Designing a minibinder for a ribonuclease P protein

The target is the protein component of ribonuclease P from Chitinophagaceae, part of the enzyme that trims precursor transfer RNAs. Its site combines a hydrophobic patch, where a helix meets a sheet, with many positively charged side chains nearby.

Target sequence: MAKPFGLGKKEKLKSRKQIDTLFASGKSFTVFPIRVTYRFVSSADEHHAQIGVTVSKRYFKKAVDRNKVKRLLREAYRLQKAELAGQLQQSKLKAYLFFIYTDKTIASFDVFKTAMSACLRKLQNKLATVHEDTV

Starting binder, 71 residues: QFWDFDSAEDLLEYKATRYYDELKEMKEKGEDMSELFEYALNVLSNMVFMLDLDESLFKKYKKMLSEVVYN

Every structure and effect on binding here is a computed estimate, plausible but never measured. Each candidate carries substitutions made on the template, the best design so far.

1. Does changing binder Asp4 to Asn leave affinity intact? Result: Yes, predicted affinity holds, and the template stays. In the binder's opening loop, Asp4 forms a salt bridge with target Lys70, whereas neutral Asn only grazes target Arg74. That bridge appears dispensable.

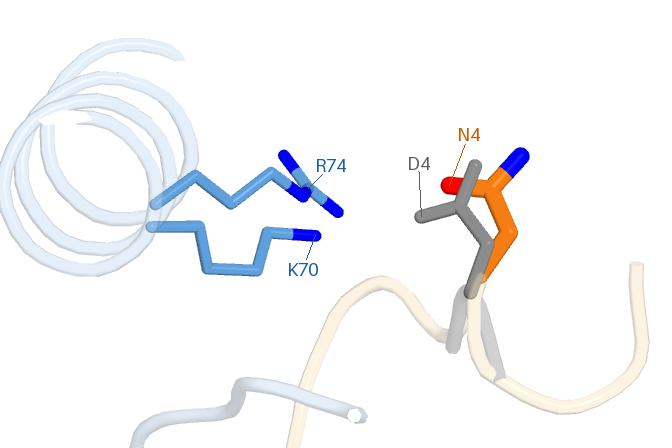
Asp4 to Asn, with the old side chain in gray, the new in orange, and target Lys70 and Arg74 in blue. In every panel, a dashed line is a polar contact in that particular model; the text goes by what most predictions agree on, which may be fewer bonds.

2. Would the Lys15 to Met candidate bind better or worse than the template? Result: Better, by prediction, and it becomes the template. On the binder's first helix, Lys15 pairs with target Asp20 but sits near the like charge of target Arg16. Met packs against target Ile19 and Asp20, while binder Arg18 picks up a bridge to Asp20. Relieving repulsion while keeping nonpolar contact probably explains the gain.

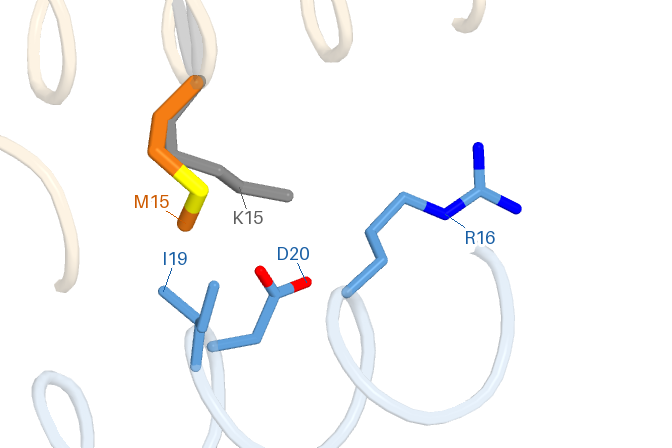
Lys15 to Met beside target Arg16, Ile19 and Asp20.

3. Is Gln1 to Gly with Leu53 to Ile worth synthesizing for tighter binding? Result: Probably not; predicted binding is unchanged. Binder residue 1 hydrogen-bonds to target Ile51 through its backbone, which Gly can also do. Ile53 makes a backbone hydrogen bond to target Arg58, without evident benefit.

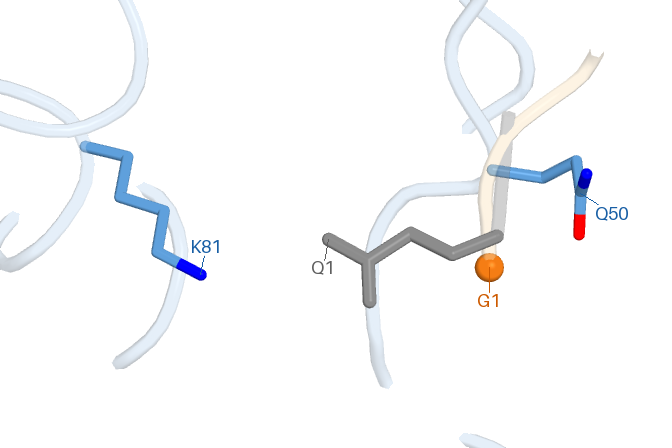
Gln1 to Gly with target Gln50 and Lys81.

4. Does affinity survive Ser7 to Ala together with Leu51 to Phe? Result: No, predicted affinity drops. Ala7 keeps the contact with target Lys57. Phe51, on the binder's second helix, still meets target Phe23, Phe98 and Ile100 and adds Thr54, but binder Leu11 loses touch with Phe23. The ring may crowd this patch, though the pair cannot establish that.

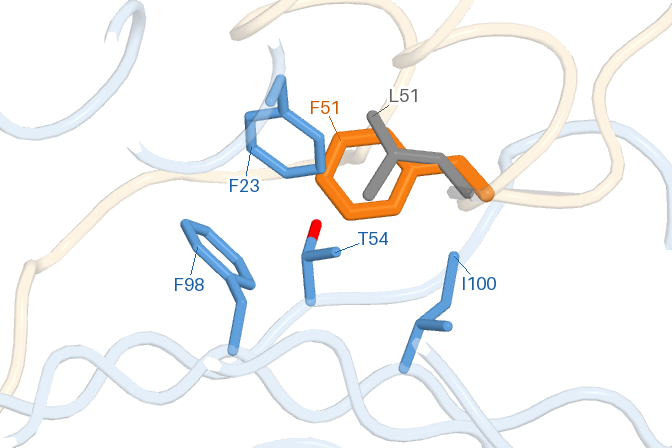
Leu51 to Phe among target Phe23, Thr54, Phe98 and Ile100.

5. Would Trp3 to Tyr strengthen or weaken binding? Result: Neither; the prediction is about the same, so Trp stays. From the opening loop, Trp3 spreads across target Ile19, Leu22, Gln50, Gly52, Tyr96 and Phe98, while Tyr retains only Ile19. The contacts do not explain why this loss is tolerated.

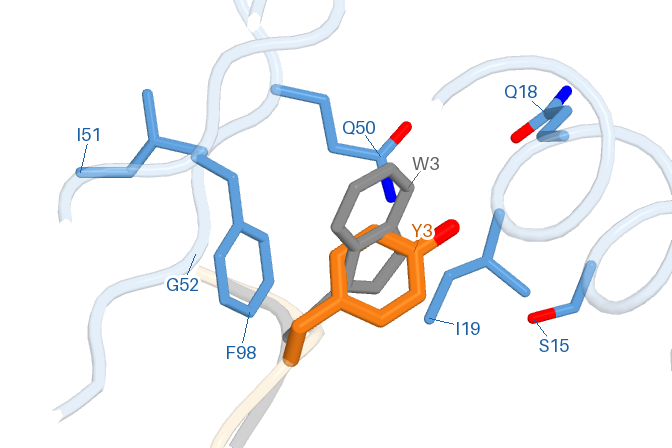
Trp3 to Tyr near target Gln18, Ile19, Ile51 and Phe98.

6. If tighter binding is the goal, is Ser7 to Lys with Leu53 to Ser worth making? Result: No, it is predicted to bind worse. Lys7 brings positive charge near target Arg66, and binder Asp10 loses its bridge to target Lys57. Ser53 makes a backbone hydrogen bond to target Arg58 but gives up a hydrophobic side chain. Either substitution could be responsible.

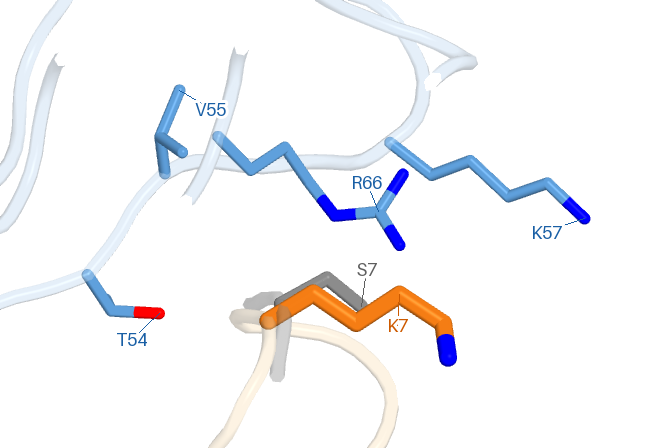
Ser7 to Lys with target Thr54, Val55, Lys57 and Arg66.

7. Do Tyr39 to Arg and Met50 to Glu leave affinity where it is? Result: No, predicted affinity actually rises, and both enter the template. On the second helix, Tyr39 rests against target Asp20 and Ala24, whereas Arg forms a salt bridge with Asp20 as binder Arg18 loses its own. Glu50 keeps Met's contact with target Phe23 and adds hydrogen bonds to target Ser28 and, through the backbone, Arg35. Both look like good polar matches, but neither can be credited alone.

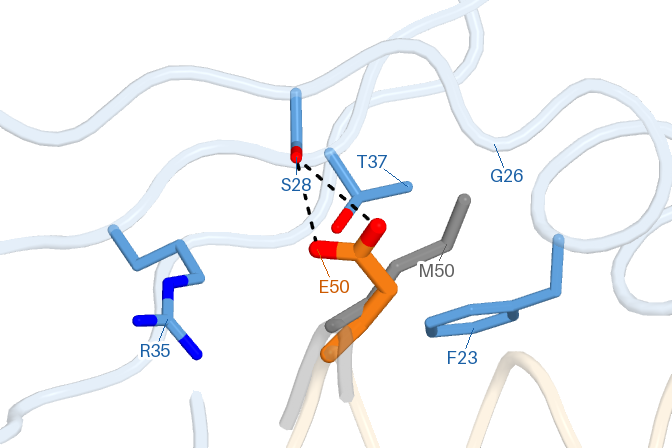
Met50 to Glu with target Phe23, Ser28, Arg35 and Thr37.

8. Would Phe2 to Met with Leu57 to Glu bind better or worse than the template? Result: About the same, as modelled. Phe2 only brushes target Gln50, while flexible Met lies against target Ile51 and Arg74, to no apparent advantage. Binder position 57, on the third helix, makes no lasting target contact either way.

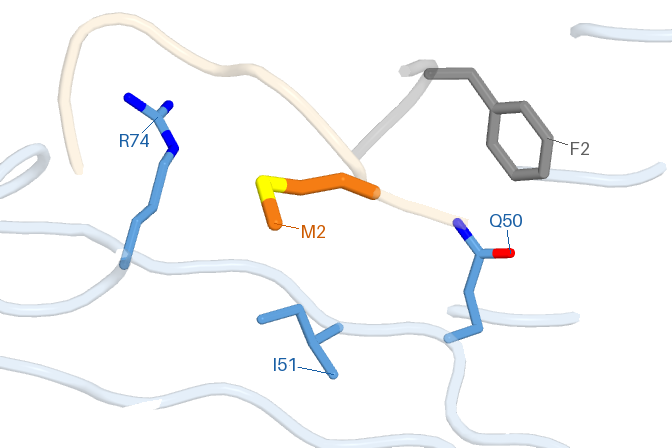
Phe2 to Met near target Gln50, Ile51 and Arg74, with the old binder overlaid on the new pose.

9. Is Arg18 to Ser worth synthesizing for higher affinity? Result: Probably not; computed binding looks unchanged. Arg18, on the first helix, lies against target Lys12 and Arg16, close to the charge of Lys12. Ser avoids that repulsion and hydrogen-bonds to Arg16 but loses the Lys12 packing, so the effects may cancel.

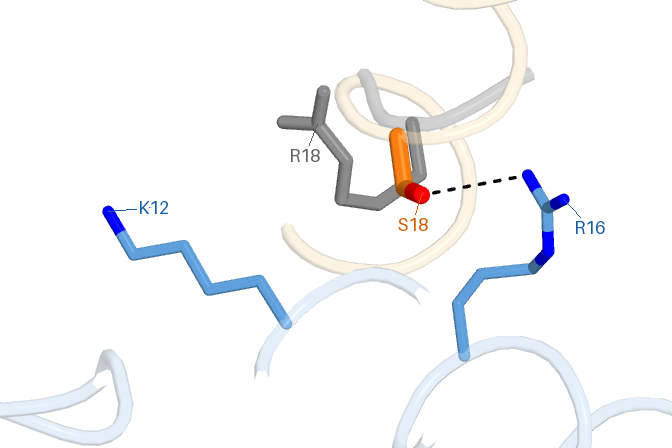
Arg18 to Ser beside target Lys12 and Arg16.

10. Does Leu51 to Phe, on its own, preserve affinity? Result: No, predicted affinity falls. Leu touches target Phe23 and Ile100, and Phe adds Thr54 and Phe98. However, binder Ala8 loses its packing against target Ser56, and binder Glu50 its backbone bond to target Arg35. The bulkier ring seems to unsettle its neighbors, which could also account for candidate 4.

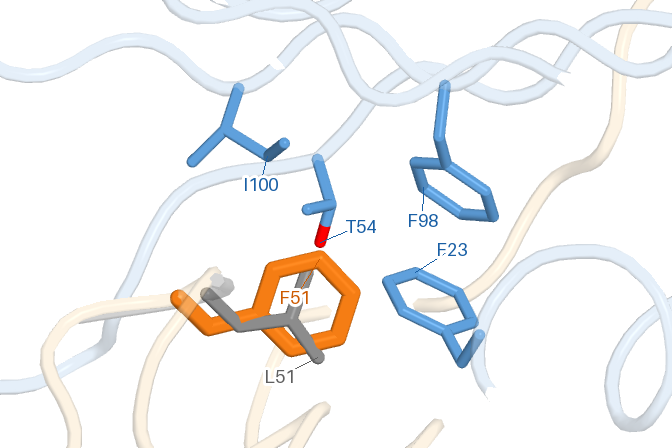
Leu51 to Phe against target Phe23, Thr54, Phe98 and Ile100.

11. Would the Glu9 to Tyr candidate bind more or less tightly? Result: Less tightly, by prediction. Near the start of the first helix, Glu9 hydrogen-bonds to target Ser56 and the backbone of Lys57. Tyr finds no stable contact, and binder Asp10 loses its bridge to Lys57. The carboxylate probably anchors the helix to this target loop.

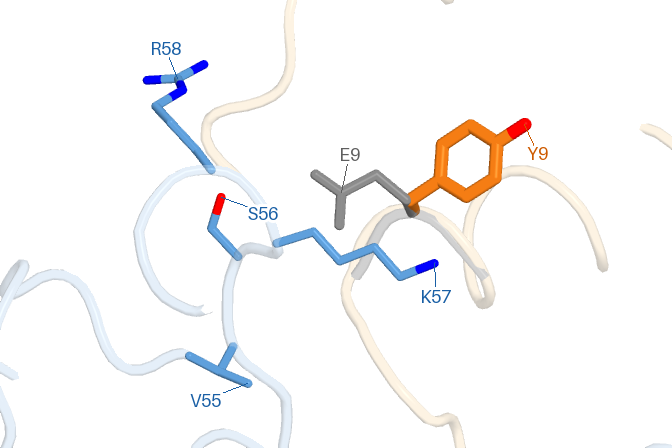
Glu9 to Tyr with target Val55, Ser56, Lys57 and Arg58.

12. Is Phe2 to Met with Asp4 to Glu worth making for tighter binding? Result: Probably not; expected affinity stays level. Met2 again reaches target Ile51 and Arg74. Glu4 keeps the negative charge yet loses the bridge to target Lys70, consistent with that bridge mattering little.

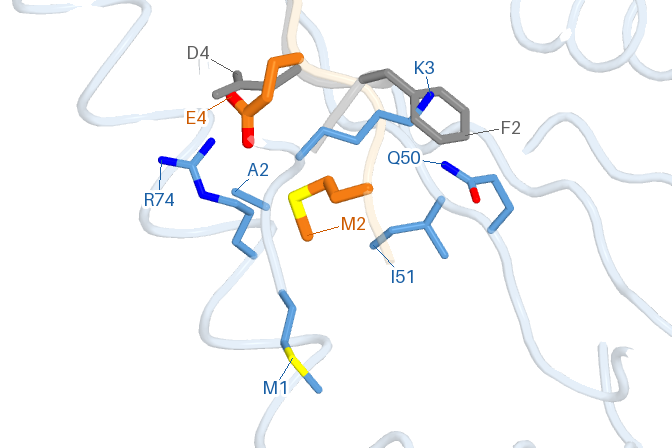
Phe2 to Met and Asp4 to Glu near target Ala2, Ile51 and Arg74, with the old binder overlaid on the new pose.

13. Do Tyr14 to Phe and Phe49 to Lys leave affinity intact? Result: Yes, predicted affinity is preserved, and the template stays. Without its hydroxyl, binder residue 14 loses a hydrogen bond to the backbone of target Lys12, but the ring rests against Lys12 and Ser15. Phe49 only skims target Arg35, so Lys has little contact to lose.

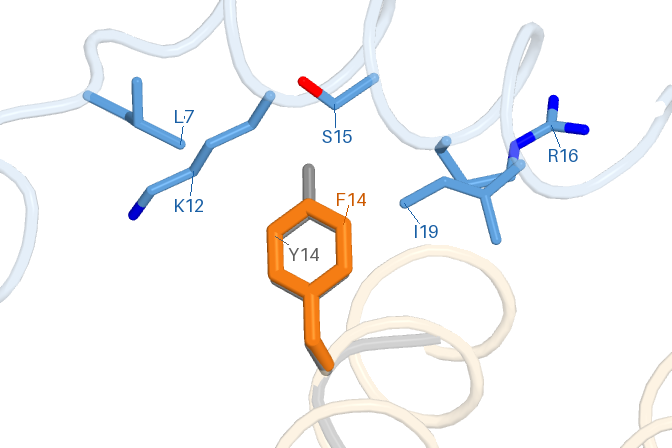
Tyr14 to Phe near target Lys12, Ser15 and Ile19.

14. Would Met15 to Asn bind better or worse than the template? Result: Far worse, as modelled. Asn still touches target Arg16 and Ile19 and even hydrogen-bonds to Asp20, but binder Trp3 loses its packing against Ile19, and binder Arg39 against Asp20. Since Met outperforms both Lys and Asn, nonpolar packing here seems more valuable than a polar bond.

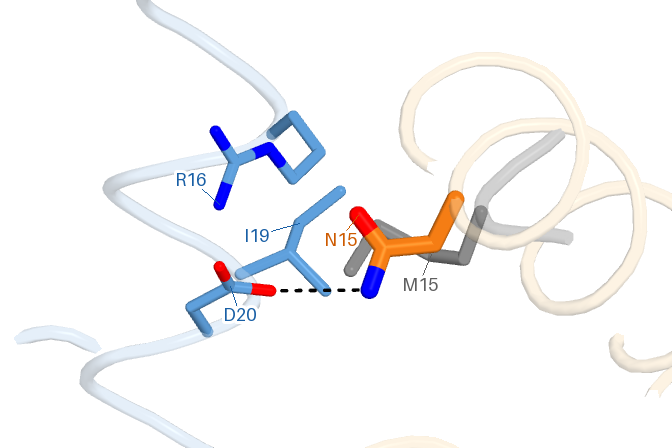
Met15 to Asn beside target Arg16, Ile19 and Asp20.

15. Does Val43 to Gln with Asp52 to Tyr merit synthesis? Result: No, it is predicted to bind far worse. Compact Val43 sits against target Asp20 and Ala24, and the longer Gln adds hydrogen bonds to Asp20. Tyr52 trades Asp's salt bridge and backbone bond with target Arg58 for contacts with target Arg35 and Thr102. Losing Arg58 or crowding the target helix might each explain the drop.

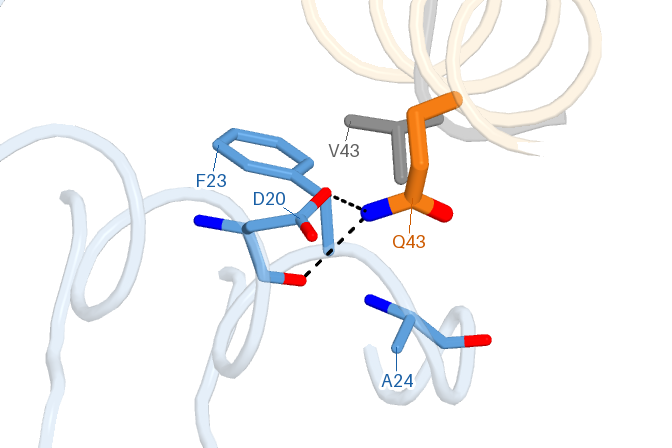
Val43 to Gln with target Asp20, Phe23 and Ala24.

16. Is affinity unchanged by Asn42 to Tyr with Leu51 to His? Result: No, computed affinity drops. Tyr42 settles against target Ala24, which Asn hardly reaches. His51 keeps Leu's contacts and hydrogen-bonds to target Thr54, while binder Ala8 loses its backbone bond to that residue. This fits a preference for Leu over rings, although His is not tested alone.

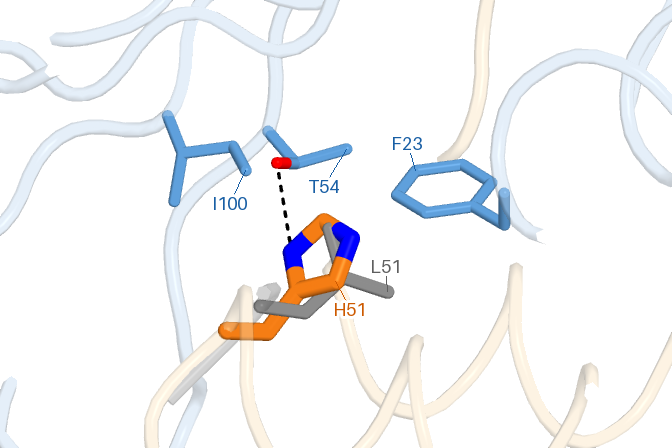
Leu51 to His among target Phe23, Thr54 and Ile100.

17. Would Leu11 to Asn with Arg39 to Lys improve or weaken binding? Result: Weaken it, by prediction. Leu11, on the first helix, nestles among target Ile19, Phe23 and Phe98, a patch that polar Asn scarcely reaches. Lys39 misses the bridge to target Asp20 and sits near positively charged target Arg16. Both losses plausibly contribute.

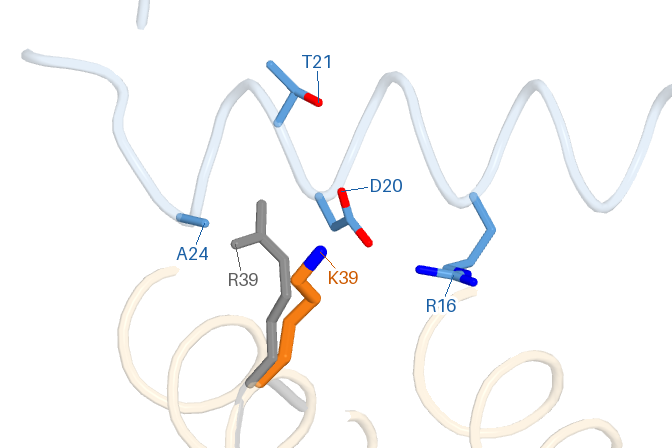
Arg39 to Lys with target Arg16, Asp20, Thr21 and Ala24.

18. Is Met47 to Tyr with Glu50 to Asn worth synthesizing for tighter binding? Result: No, predicted binding is far worse. Tyr47 keeps Met's contact with target Phe23 and extends to target Ile19, which binder Leu11 stops touching. Asn50 retains the hydrogen bond to target Ser28 but loses the charge and the backbone bond to target Arg35. Crowding and lost attraction are both possible causes.

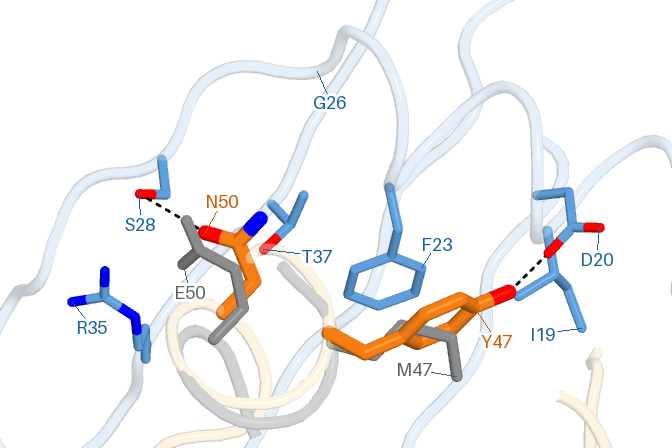
Met47 to Tyr and Glu50 to Asn near target Ile19, Phe23, Ser28 and Arg35.

The best design is candidate 7, carrying Lys15 to Met, Tyr39 to Arg and Met50 to Glu. It is predicted to bind far better than the starting binder, with a confidently modelled interface.

Final sequence: QFWDFDSAEDLLEYMATRYYDELKEMKEKGEDMSELFERALNVLSNMVFELDLDESLFKKYKKMLSEVVYN

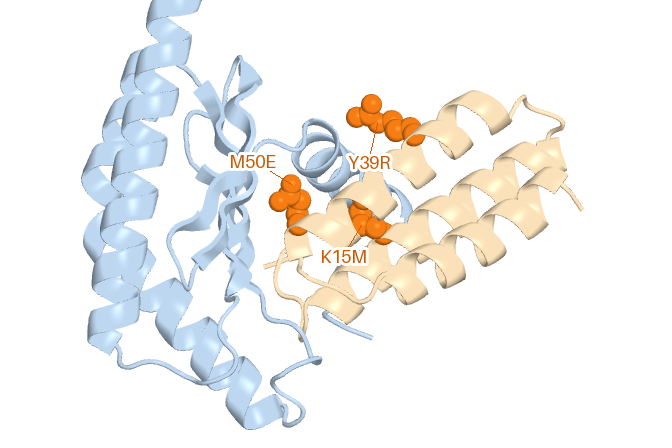
The whole final complex, with the target in pale blue, the binder in pale orange and the substituted side chains as orange spheres.

The predictions favor a binder that covers target Ile19, Phe23, Phe98 and Ile100 with nonaromatic, hydrophobic side chains: Leu11, Met15, Met47 and Leu51. Single substitutions support Met15 and Leu51, while the evidence for the other two comes from pairs.

Around that center, they favor binder Glu9 for its hydrogen bonds to target Ser56 and Lys57. Paired substitutions also point to binder Arg39 facing target Asp20, compact Val43 against target Ala24, Glu50 near target Ser28 and Arg35, and Asp52 facing target Arg58. Binder positions 1 to 4, 14, 18, 49 and 57 tolerate the substitutions tried.

The predictions disfavor rings at binder positions 9 and 51, polar residues at 15 and probably 11, and possibly positive charge near target Arg66. An extra contact or hydrogen bond is no sure gain, especially when neighboring contacts are lost along with it.